Swap by swap: a minibinder against an Aureispira DUF7793 domain

The target is a DUF7793 domain-containing protein from Aureispira, possibly one domain of a longer chain.

Target sequence: MNIDYHTKEFTYTLRPNDIIEIKTHKNFDGNFKLEEVEENLRILDTLINCKPRCLILYFPDKYVNKNILKKYSSPPEHVVARAFLTQSFASKLIGNLYLTLINRFVKDEVPSKIFSKENEAVQWLETELSKKKKTL

Starting binder, 83 residues: QTLLEEFLEGLEKLAKKNPSKAETIRKLEELAAKVGDDPEAFDRFFESILDEDDRMEILVDFAIAYPDTPAAKQFIKKFFKNN

The predicted pose of the binder on its target:
């Protein structure tokens, strides 16, 4: 059974396979705010609940302020891998810019990859989770 | 039509669609005009504004709106090939 949480900007869904899905709301205007970052991260930490999880993030079609992206670029504790799902040209461009930021500035990164198809992202995340459980 | 002329035309169209960004676009046009038509200088120009959030947003908006222009292809090539 899926477990859903909401913030002002995101819907989080914990799937049975330890993948946390992160999407903006259907009517979201694309303007992320710095003052929402702490609550968004706190809710995500609540869903992680100190257990190994993977993230699947649905990327927006609109540019996101770099300072906000930097705040989200470090992986939360216990996150094993991150898949960035980009289903349009715009979101693919934004996703690649975000990976550039992660690769330049994040010290404690985890495996992070861009996918256009959800089933491929899920399959990769399950593989990464399995690898991590074997090394624990 | 030159690389620079086409880029500046695209920026002007973008400014008309986005009046709130018009001043930032005008300043970007001034900087681009100093670069000229040299593709290698354009590549260095794009690299120099990665840390300038307002300018980076405009380049992203430009590449999304006008993906088939030479300047957009150059910008996209830099980011897609680096990942």
């Amino acid at each position: 059974m899926n477990i859903d949480y909401h913030t002002k900007e995101f819907t989080y869904t914990l799937r049975p396979n330890d993948i946390i899905e992160i999407k903006t709301h259907k009517n979201f205007d694309g303007n992320f705010k710095l003052e929402e970052v702490e609550e968004n991260l706190r809710i995500l930490d609540t869903l992680i609940n100190c257990k190994p999880r993977c993230l699947i993030l649905y990327f927006p079609d609109k540019y996101v302020n770099k300072n906000i992206l930097k705040k989200y670029s470090s992986p939360p504790e216990h996150v094993v891998a991150r898949a960035f799902l980009t289903q349009s040209f715009a979101s693919k461009l934004i996703g690649n810019l975000y990976l550039t930021l992660i690769n330049r500035f994040v010290k404690d990164e985890v495996p992070s990859k861009i996918f256009s198809k959800e089933n491929e992202a899920v399959q990769w995340l399950e593989t990464e989770l399995s690898k991590k459980k074997k090394t624990l | 039509q030159t690389l620079l002329e086409e880029f500046l035309e695209g920026l002007e169209k973008l400014a008309k669609k986005n009046p709130s960004k018009a001043e930032t676009i005008r300043k970007l046009e001034e900087l681009a005009a100093k670069v000229g038509d040299d593709p290698e200088a354009f590549d260095r120009f794009f690299e120099s504004i990665l840390d300038e959030d307002d300018r980076m947003e405009i380049l992203v908006d430009f590449a999304i709106a006008y993906p088939d222009t030479p300047a957009a292809k150059q910008f996209i090539k830099k980011f897609f090939k680096n990942n």

Nothing here was measured in a lab: the structures and the binding outcomes are all computational predictions.

The first mutant combined two swaps on the starting design, L50→T and E57→W. With both in place, binding to the target was predicted to be far weaker than for the running best, so the starting design stayed. L50 sits in a loop of the binder, only lightly touching the target's K66 and R104, while E57, on helix 4, lies against the target's Y63. The mutant's interface could not be modeled with confidence, so its new contacts are unknown. One possible reason is that tryptophan is much bulkier than glutamate and may not fit beside Y63, but the two swaps can't be separated.

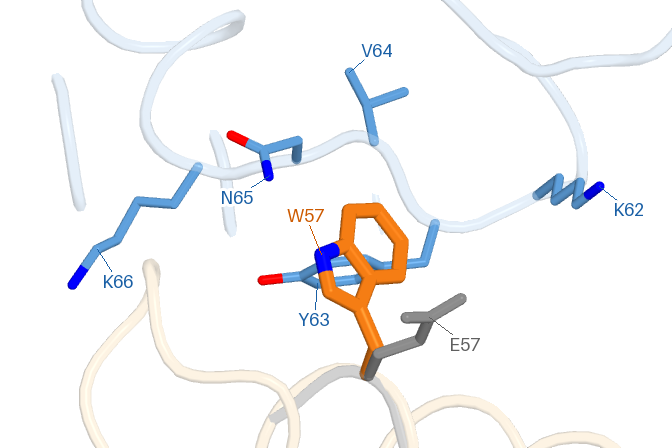
E57→W on the binder, laid onto the earlier design's pose, with the target's Y63, N65 and K66 among the residues drawn. Only one of the repeated predictions is pictured each time, with dashes for its possible hydrogen bonds; the text goes by what most predictions agree on, which may be fewer bonds.

Next came D51→P with F80→L, again on the starting design. The modeled complex suggested that the pair loosened binding versus the running best, and neither swap was kept. D51, in the same loop as L50, made a salt bridge to the target's K66 and a hydrogen bond to it through its own backbone. F80, in the loop after helix 5, packed on the target's K92, L93 and N96. No reliable contacts were predicted for the mutant. Proline has no charge to offer K66, which probably hurt, though the smaller leucine at 80 may have contributed.

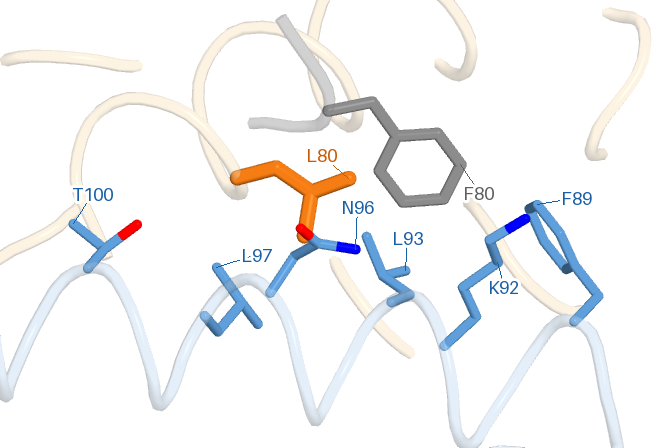
F80→L on the binder, laid onto the earlier design's pose, near the target's K92, L93 and N96.

I64→G: predicted binding deteriorated sharply versus the running best, and I64 stayed. This helix 4 residue of the binder packed on the target's A90. The new interface was too uncertain to read, but glycine has no side chain, so the likely cost was the greasy contact with A90.

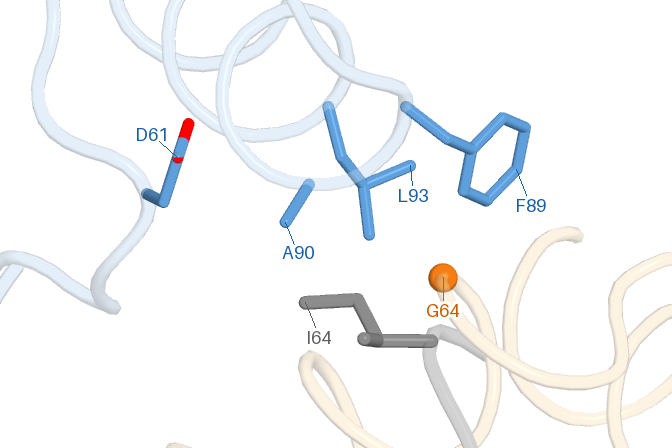
I64→G on the binder, with the target's F89, A90 and L93 among the residues drawn.

Against the running best, D53→S was predicted to leave a much poorer binder, and it was dropped. D53, on helix 4, was the busiest polar residue in the interface: its side chain hydrogen-bonded to the target's Y63 and N65 and to the backbone of K66, and it packed against all three. What serine did there could not be resolved. Serine is shorter and uncharged, so it probably could not replace that network next to a lysine.

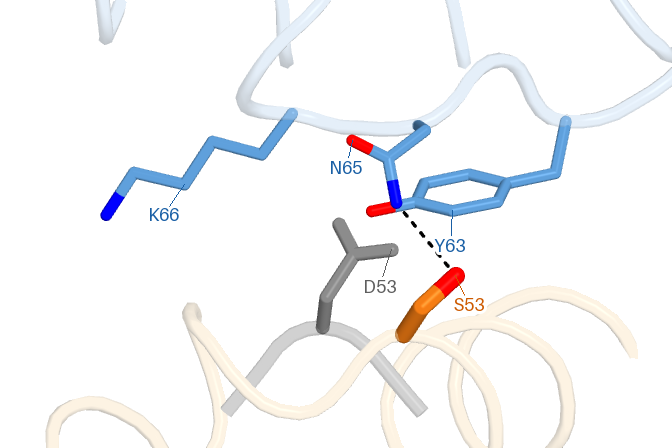
D53→S on the binder, with the target's Y63, N65 and K66.

The same position was then given a longer polar side chain. With D53→Q in place, binding was predicted to be far weaker than for the running best, so aspartate stayed here too. Its contacts were those just described, with Y63, N65 and K66 of the target, and the model gave no trustworthy picture of what replaced them. Glutamine can hydrogen-bond but carries no charge, which suggests that polarity alone was not enough beside K66.

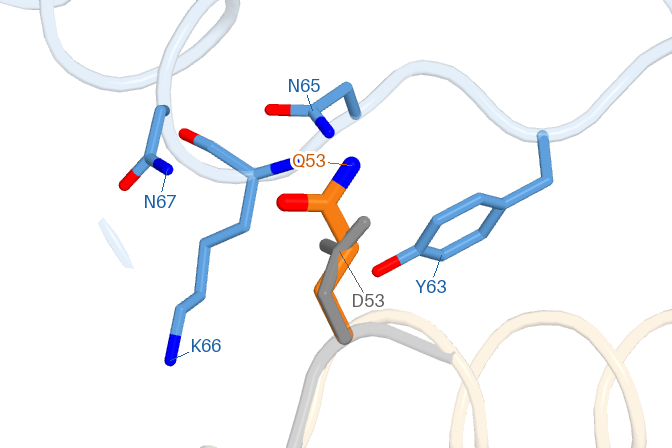
D53→Q on the binder, laid onto the earlier design's pose, with the target's Y63, N65 and K66 among the residues drawn.

Back at position 64, the swap was I64→M. The modeled complex suggested that it loosened binding versus the running best, though less drastically than glycine had, and isoleucine was retained. Methionine is as greasy as isoleucine but longer and more flexible. Its contacts could not be placed confidently; a plausible reading is that the longer chain suited the spot by the target's A90 less well.

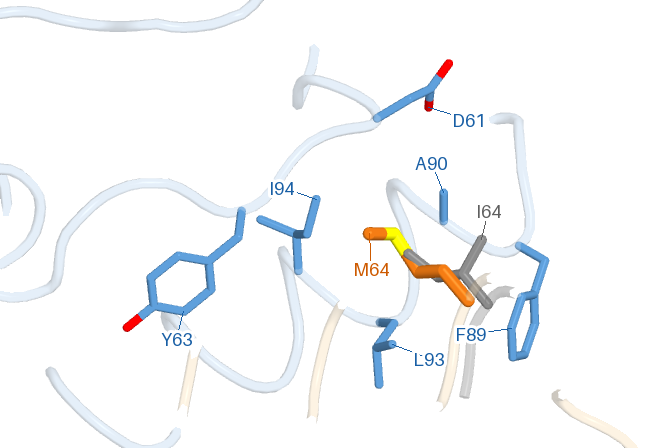
I64→M on the binder, with the target's F89, A90 and L93 among the residues drawn.

D51→N plus N83→L: predicted binding deteriorated versus the running best, and both were discarded. D51 held the target's K66 by a salt bridge and a backbone hydrogen bond, while N83, near the binder's C-terminus, only grazed N96, L99 and T100 of the target. The mutant's own contacts were unclear. Asparagine is close to aspartate in size but has no charge, so losing the attraction to K66 is a reasonable suspect, with the leucine's share unknown.

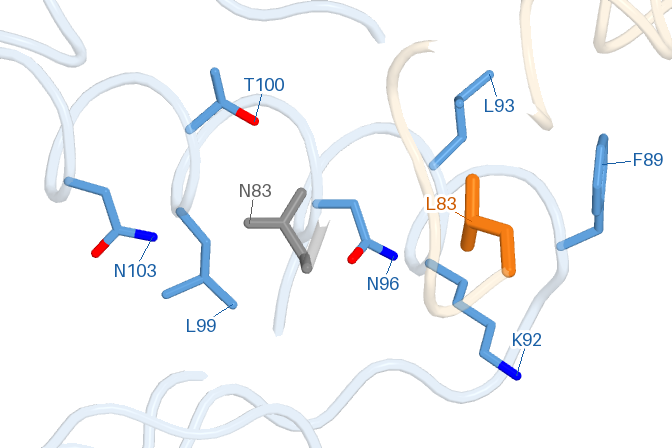
N83→L on the binder, laid onto the earlier design's pose, with the target's N96, L99 and T100 among the residues drawn.

The following mutant paired L50→F with F79→Y. Against the running best, it was predicted to leave an essentially unchanged binder, so the starting design still stood. The contacts did shift. F50 packed on the target's K66, T100, L101 and R104, where L50 had hardly reached, and its backbone hydrogen-bonded to K66. On helix 5, Y79 kept F79's packing on L97 and added T100. Meanwhile the salt bridge to K66 passed from the binder's D51 to its D53. The extra contacts brought no predicted gain, and the model doesn't show why.

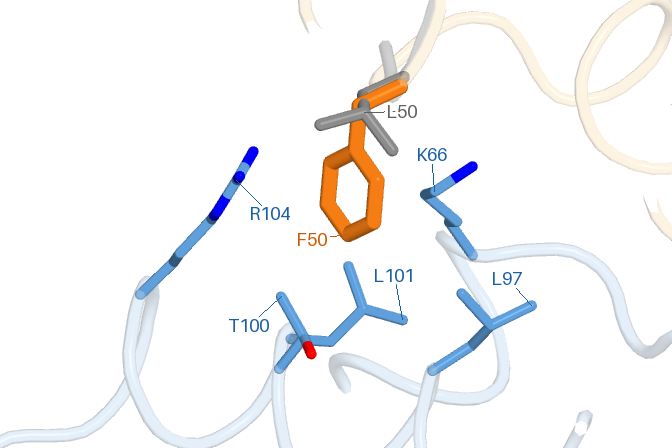
L50→F on the binder, with the target's K66, T100, L101 and R104 among the residues drawn.

Position 50 then received a larger aromatic, L50→W, together with F80→M. With both in place, binding was predicted to be stronger than for the running best, and this mutant became the new one. W50 packed on the target's K66, T100, L101 and R104 and made a backbone hydrogen bond to K66. M80 kept F80's packing on K92, L93 and N96. The salt bridge to K66 again moved from D51 to D53, and the binder's M56 lost its packing on L97. The broad, greasy tryptophan probably helped cover this patch, but F50 had shown the same contacts without a gain, so the credit may be shared with M80.

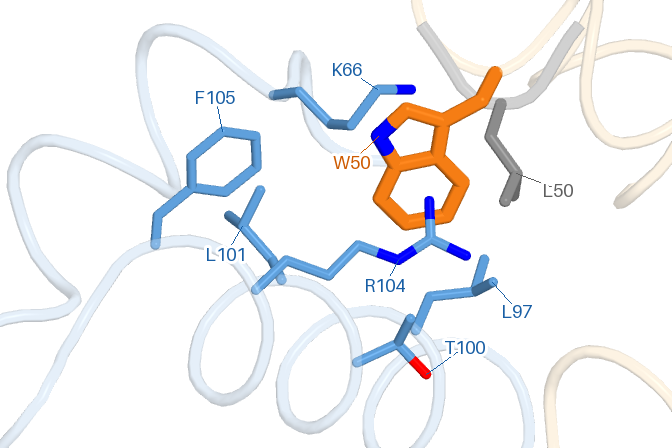
L50→W on the binder, with the target's K66, T100, L101 and R104 among the residues drawn.

A63→V was tried on that W50/M80 design. The modeled complex suggested that it tightened binding greatly versus the running best, and it was carried forward. A63, on helix 4, had only brushed the target's F89 and L93; V63 packed on both. W50 and F75 of the binder also gained packing on L97, and M80 gained F89. Since this was a single swap, the predicted gain belongs to it. Valine's slightly larger greasy side chain likely filled space that alanine left open.

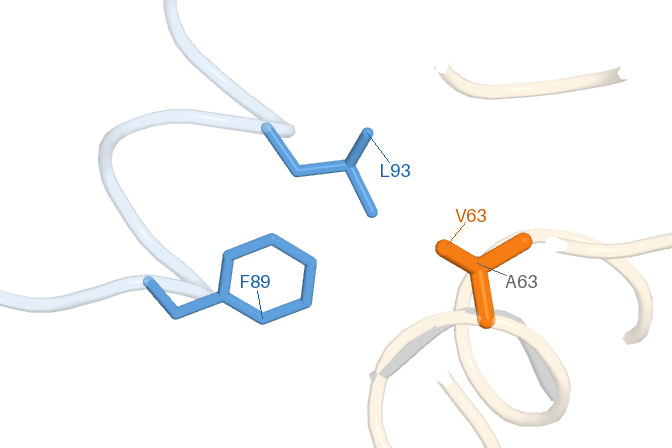
A63→V on the binder, with the target's F89 and L93.

W50→I with F79→Y: predicted binding deteriorated sharply versus the running best, and W50 and F79 were kept. W50 had packed on the target's K66, L97, T100 and L101, with its backbone hydrogen-bonded to K66. I50 kept only L101. Y79 held on to L97 but not T100, and the binder's D53 lost its salt bridge with K66. Isoleucine is smaller and not aromatic, so it probably could not cover the same area, although Y79 changed at the same time.

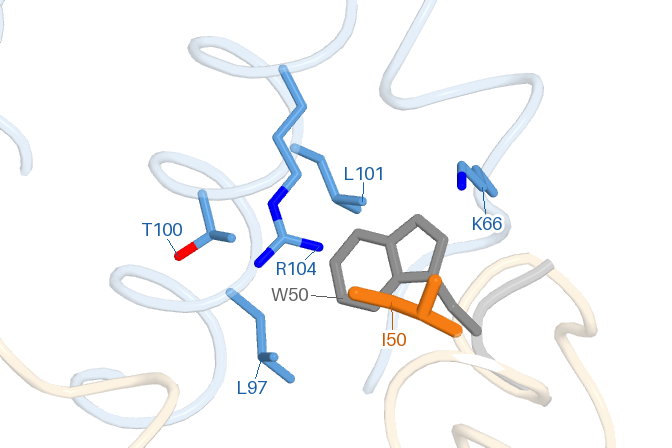
W50→I on the binder, with the target's K66, L97, T100 and L101 among the residues drawn.

Then D53→W and V63→Q went in together. Against the running best, they were predicted to leave a far poorer binder, and both were rejected. D53 now had a salt bridge to the target's K66 on top of its hydrogen bonds, and V63 packed on F89 and L93. Neither new side chain could be positioned reliably. Tryptophan gives up the negative charge facing K66, and glutamine puts a polar group against greasy neighbors; either could plausibly hurt, and the mutant doesn't say which did more.

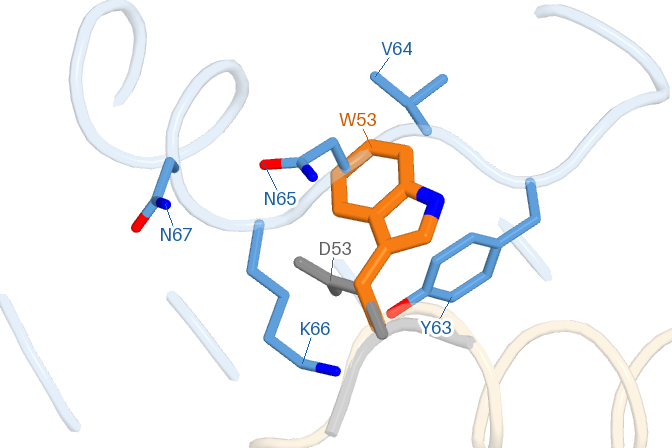
D53→W on the binder, laid onto the earlier design's pose, with the target's Y63, N65 and K66 among the residues drawn.

W50→I came up again, this time with T24→V. With the two in place, binding was predicted to be far weaker than for the running best, which did not change. T24, on helix 2, had no steady contact with the target before or after the swap. At position 50, the tryptophan's packing and backbone hydrogen bond gave way to packing on the target's R104 alone, and D53 again lost its salt bridge with K66. The lost tryptophan surface is the likelier cause, though T24→V was never tested by itself.

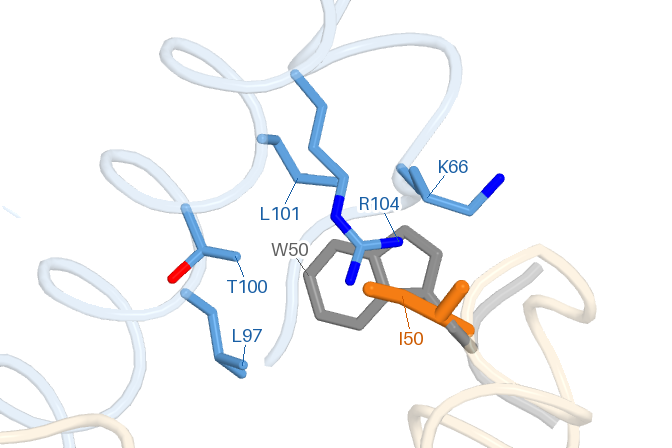
W50→I on the binder in the mutant that also carried T24→V, with the target's K66, L97, T100, L101 and R104.

Helix 5 and the tail after it were next, with F79→N and N82→M. The modeled complex suggested that the pair loosened binding versus the running best, so neither was adopted. F79 had packed on the target's L97 and T100, whereas N79 made only faint contact with N96. M82 did gain packing on K92, where N82 had been marginal. That gain evidently did not make up the difference; the small polar asparagine was probably a poor match for L97.

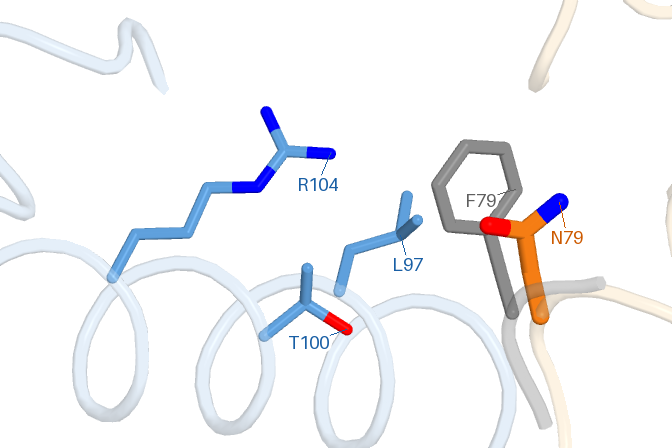
F79→N on the binder, with the target's L97, T100 and R104.

D53→E with N82→R: predicted binding deteriorated sharply versus the running best, and both were turned down. Glutamate keeps aspartate's charge but is one carbon longer. D53 had bonded to Y63, N65 and K66 of the target, and N82 had little contact with K92. The new arrangement was not predicted confidently. The extra length may have upset the close fit at 53, but arginine also put a positive charge near the positive K92, so the blame can't be assigned.

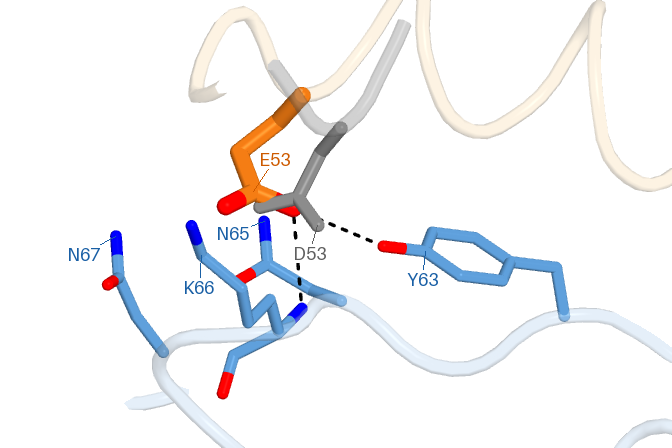
D53→E on the binder, with the target's Y63, N65 and K66 among the residues drawn.

Against the running best, P67→V was predicted to leave a much poorer binder, and proline stayed. P67 sits in the loop between helices 4 and 5 and packed on the target's F89. V67 still did so, but elsewhere F79 lost T100 and M80 lost F89. Proline is more rigid than valine, so the swap may have loosened the loop and shifted helix 5, but that is a guess from the lost neighbors.

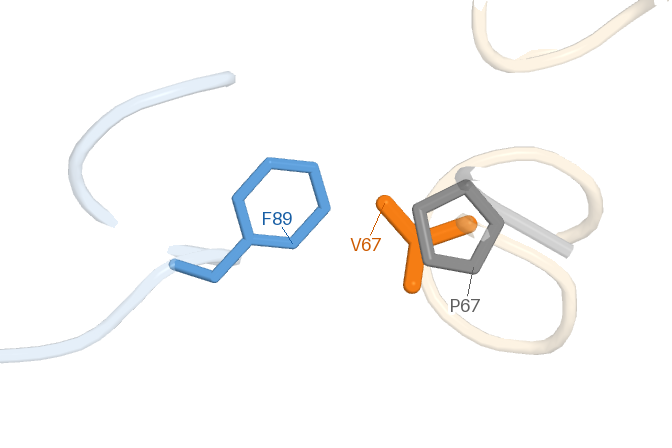
P67→V on the binder, with the target's F89.

The next mutant joined I64→V and F79→Y. With both in place, binding was predicted to be stronger than for the running best, and they were carried forward. V64 still packed on the target's A90 but dropped L93, and Y79 held L97 but dropped T100. D53 lost its hydrogen bond to N65, while the binder's N83 gained packing on K92. On balance the listed contacts don't explain the improvement. Valine is a little smaller than isoleucine and may simply fit better by A90, but nothing separates its effect from tyrosine's.

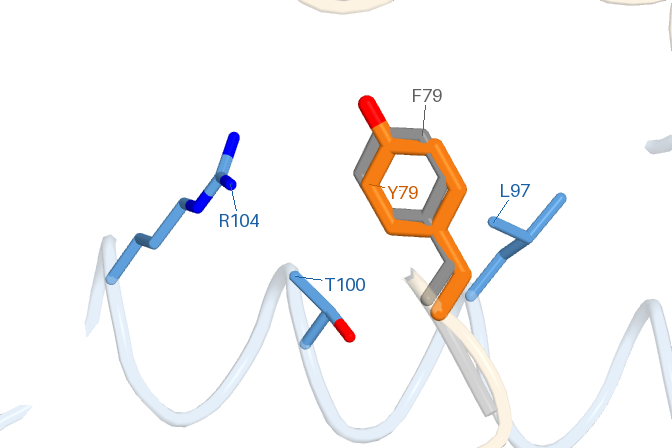
F79→Y on the binder, with the target's L97, T100 and R104.

Last was F75→L, on the design now carrying V64 and Y79. The modeled complex suggested that it loosened binding severely versus the running best, and it was not kept. F75, on helix 5, had packed on the target's L93 and L97; L75 had no lasting contact with the target. D53 regained its hydrogen bond to N65, but that did not compensate. Leucine is greasy too, so the missing piece was probably the size and flat aromatic face of phenylalanine.

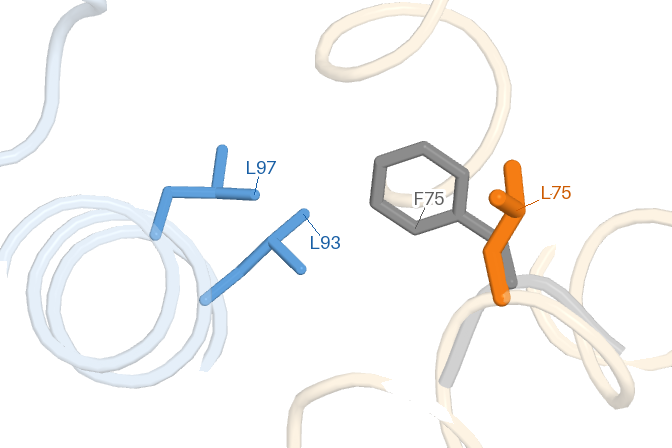
F75→L on the binder, with the target's L93 and L97.

The overall best was therefore the mutant that added I64→V and F79→Y to L50→W, F80→M and A63→V. It is predicted to bind far better than the starting design, and its interface was modeled with confidence.

Final binder: QTLLEEFLEGLEKLAKKNPSKAETIRKLEELAAKVGDDPEAFDRFFESIWDEDDRMEILVDFVVAYPDTPAAKQFIKKYMKNN

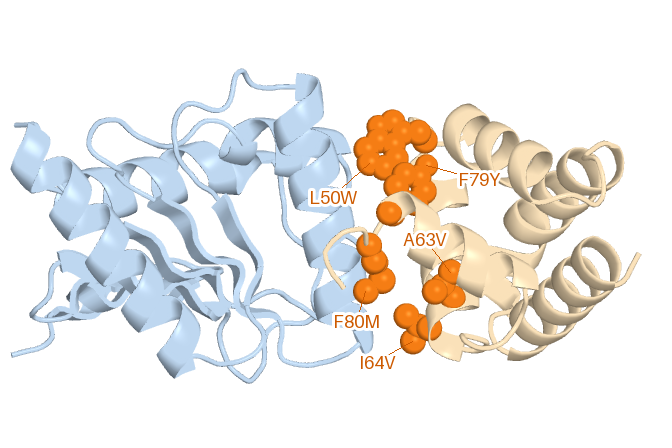
The whole final complex, target in pale blue and binder in pale orange, with the side chains that differ from the start as orange spheres.

So what does this target seem to want? At one end, the predictions favor a compact negative charge facing K66, with Y63 and N65 alongside. Aspartate at 53 fills that role, and S, Q, W and E all fared far worse there, though W and E came with other swaps. Next to it, position 50 favors a large aromatic that covers K66, L97, T100 and L101. Tryptophan was in every improved design, and both mutants that replaced it with isoleucine fell well behind, each with a second swap on board.

Along the greasy stretch of F89, A90, L93 and L97, the predictions favor snug hydrophobic side chains: valine at 63, a compact branched residue at 64 (not glycine or the longer methionine), and phenylalanine at 75. Proline at 67, against F89, also looks worth keeping. Position 79 seems to accept phenylalanine or tyrosine by L97, while asparagine did worse in a paired mutant. Methionine at 80 works in the best design, but its own effect was never isolated.

The things to avoid are losing the charge at 53, trimming the aromatics at 50 and 75, and putting polar groups against the greasy stretch. More contacts did not always mean a better predicted binder, so it pays to test swaps singly.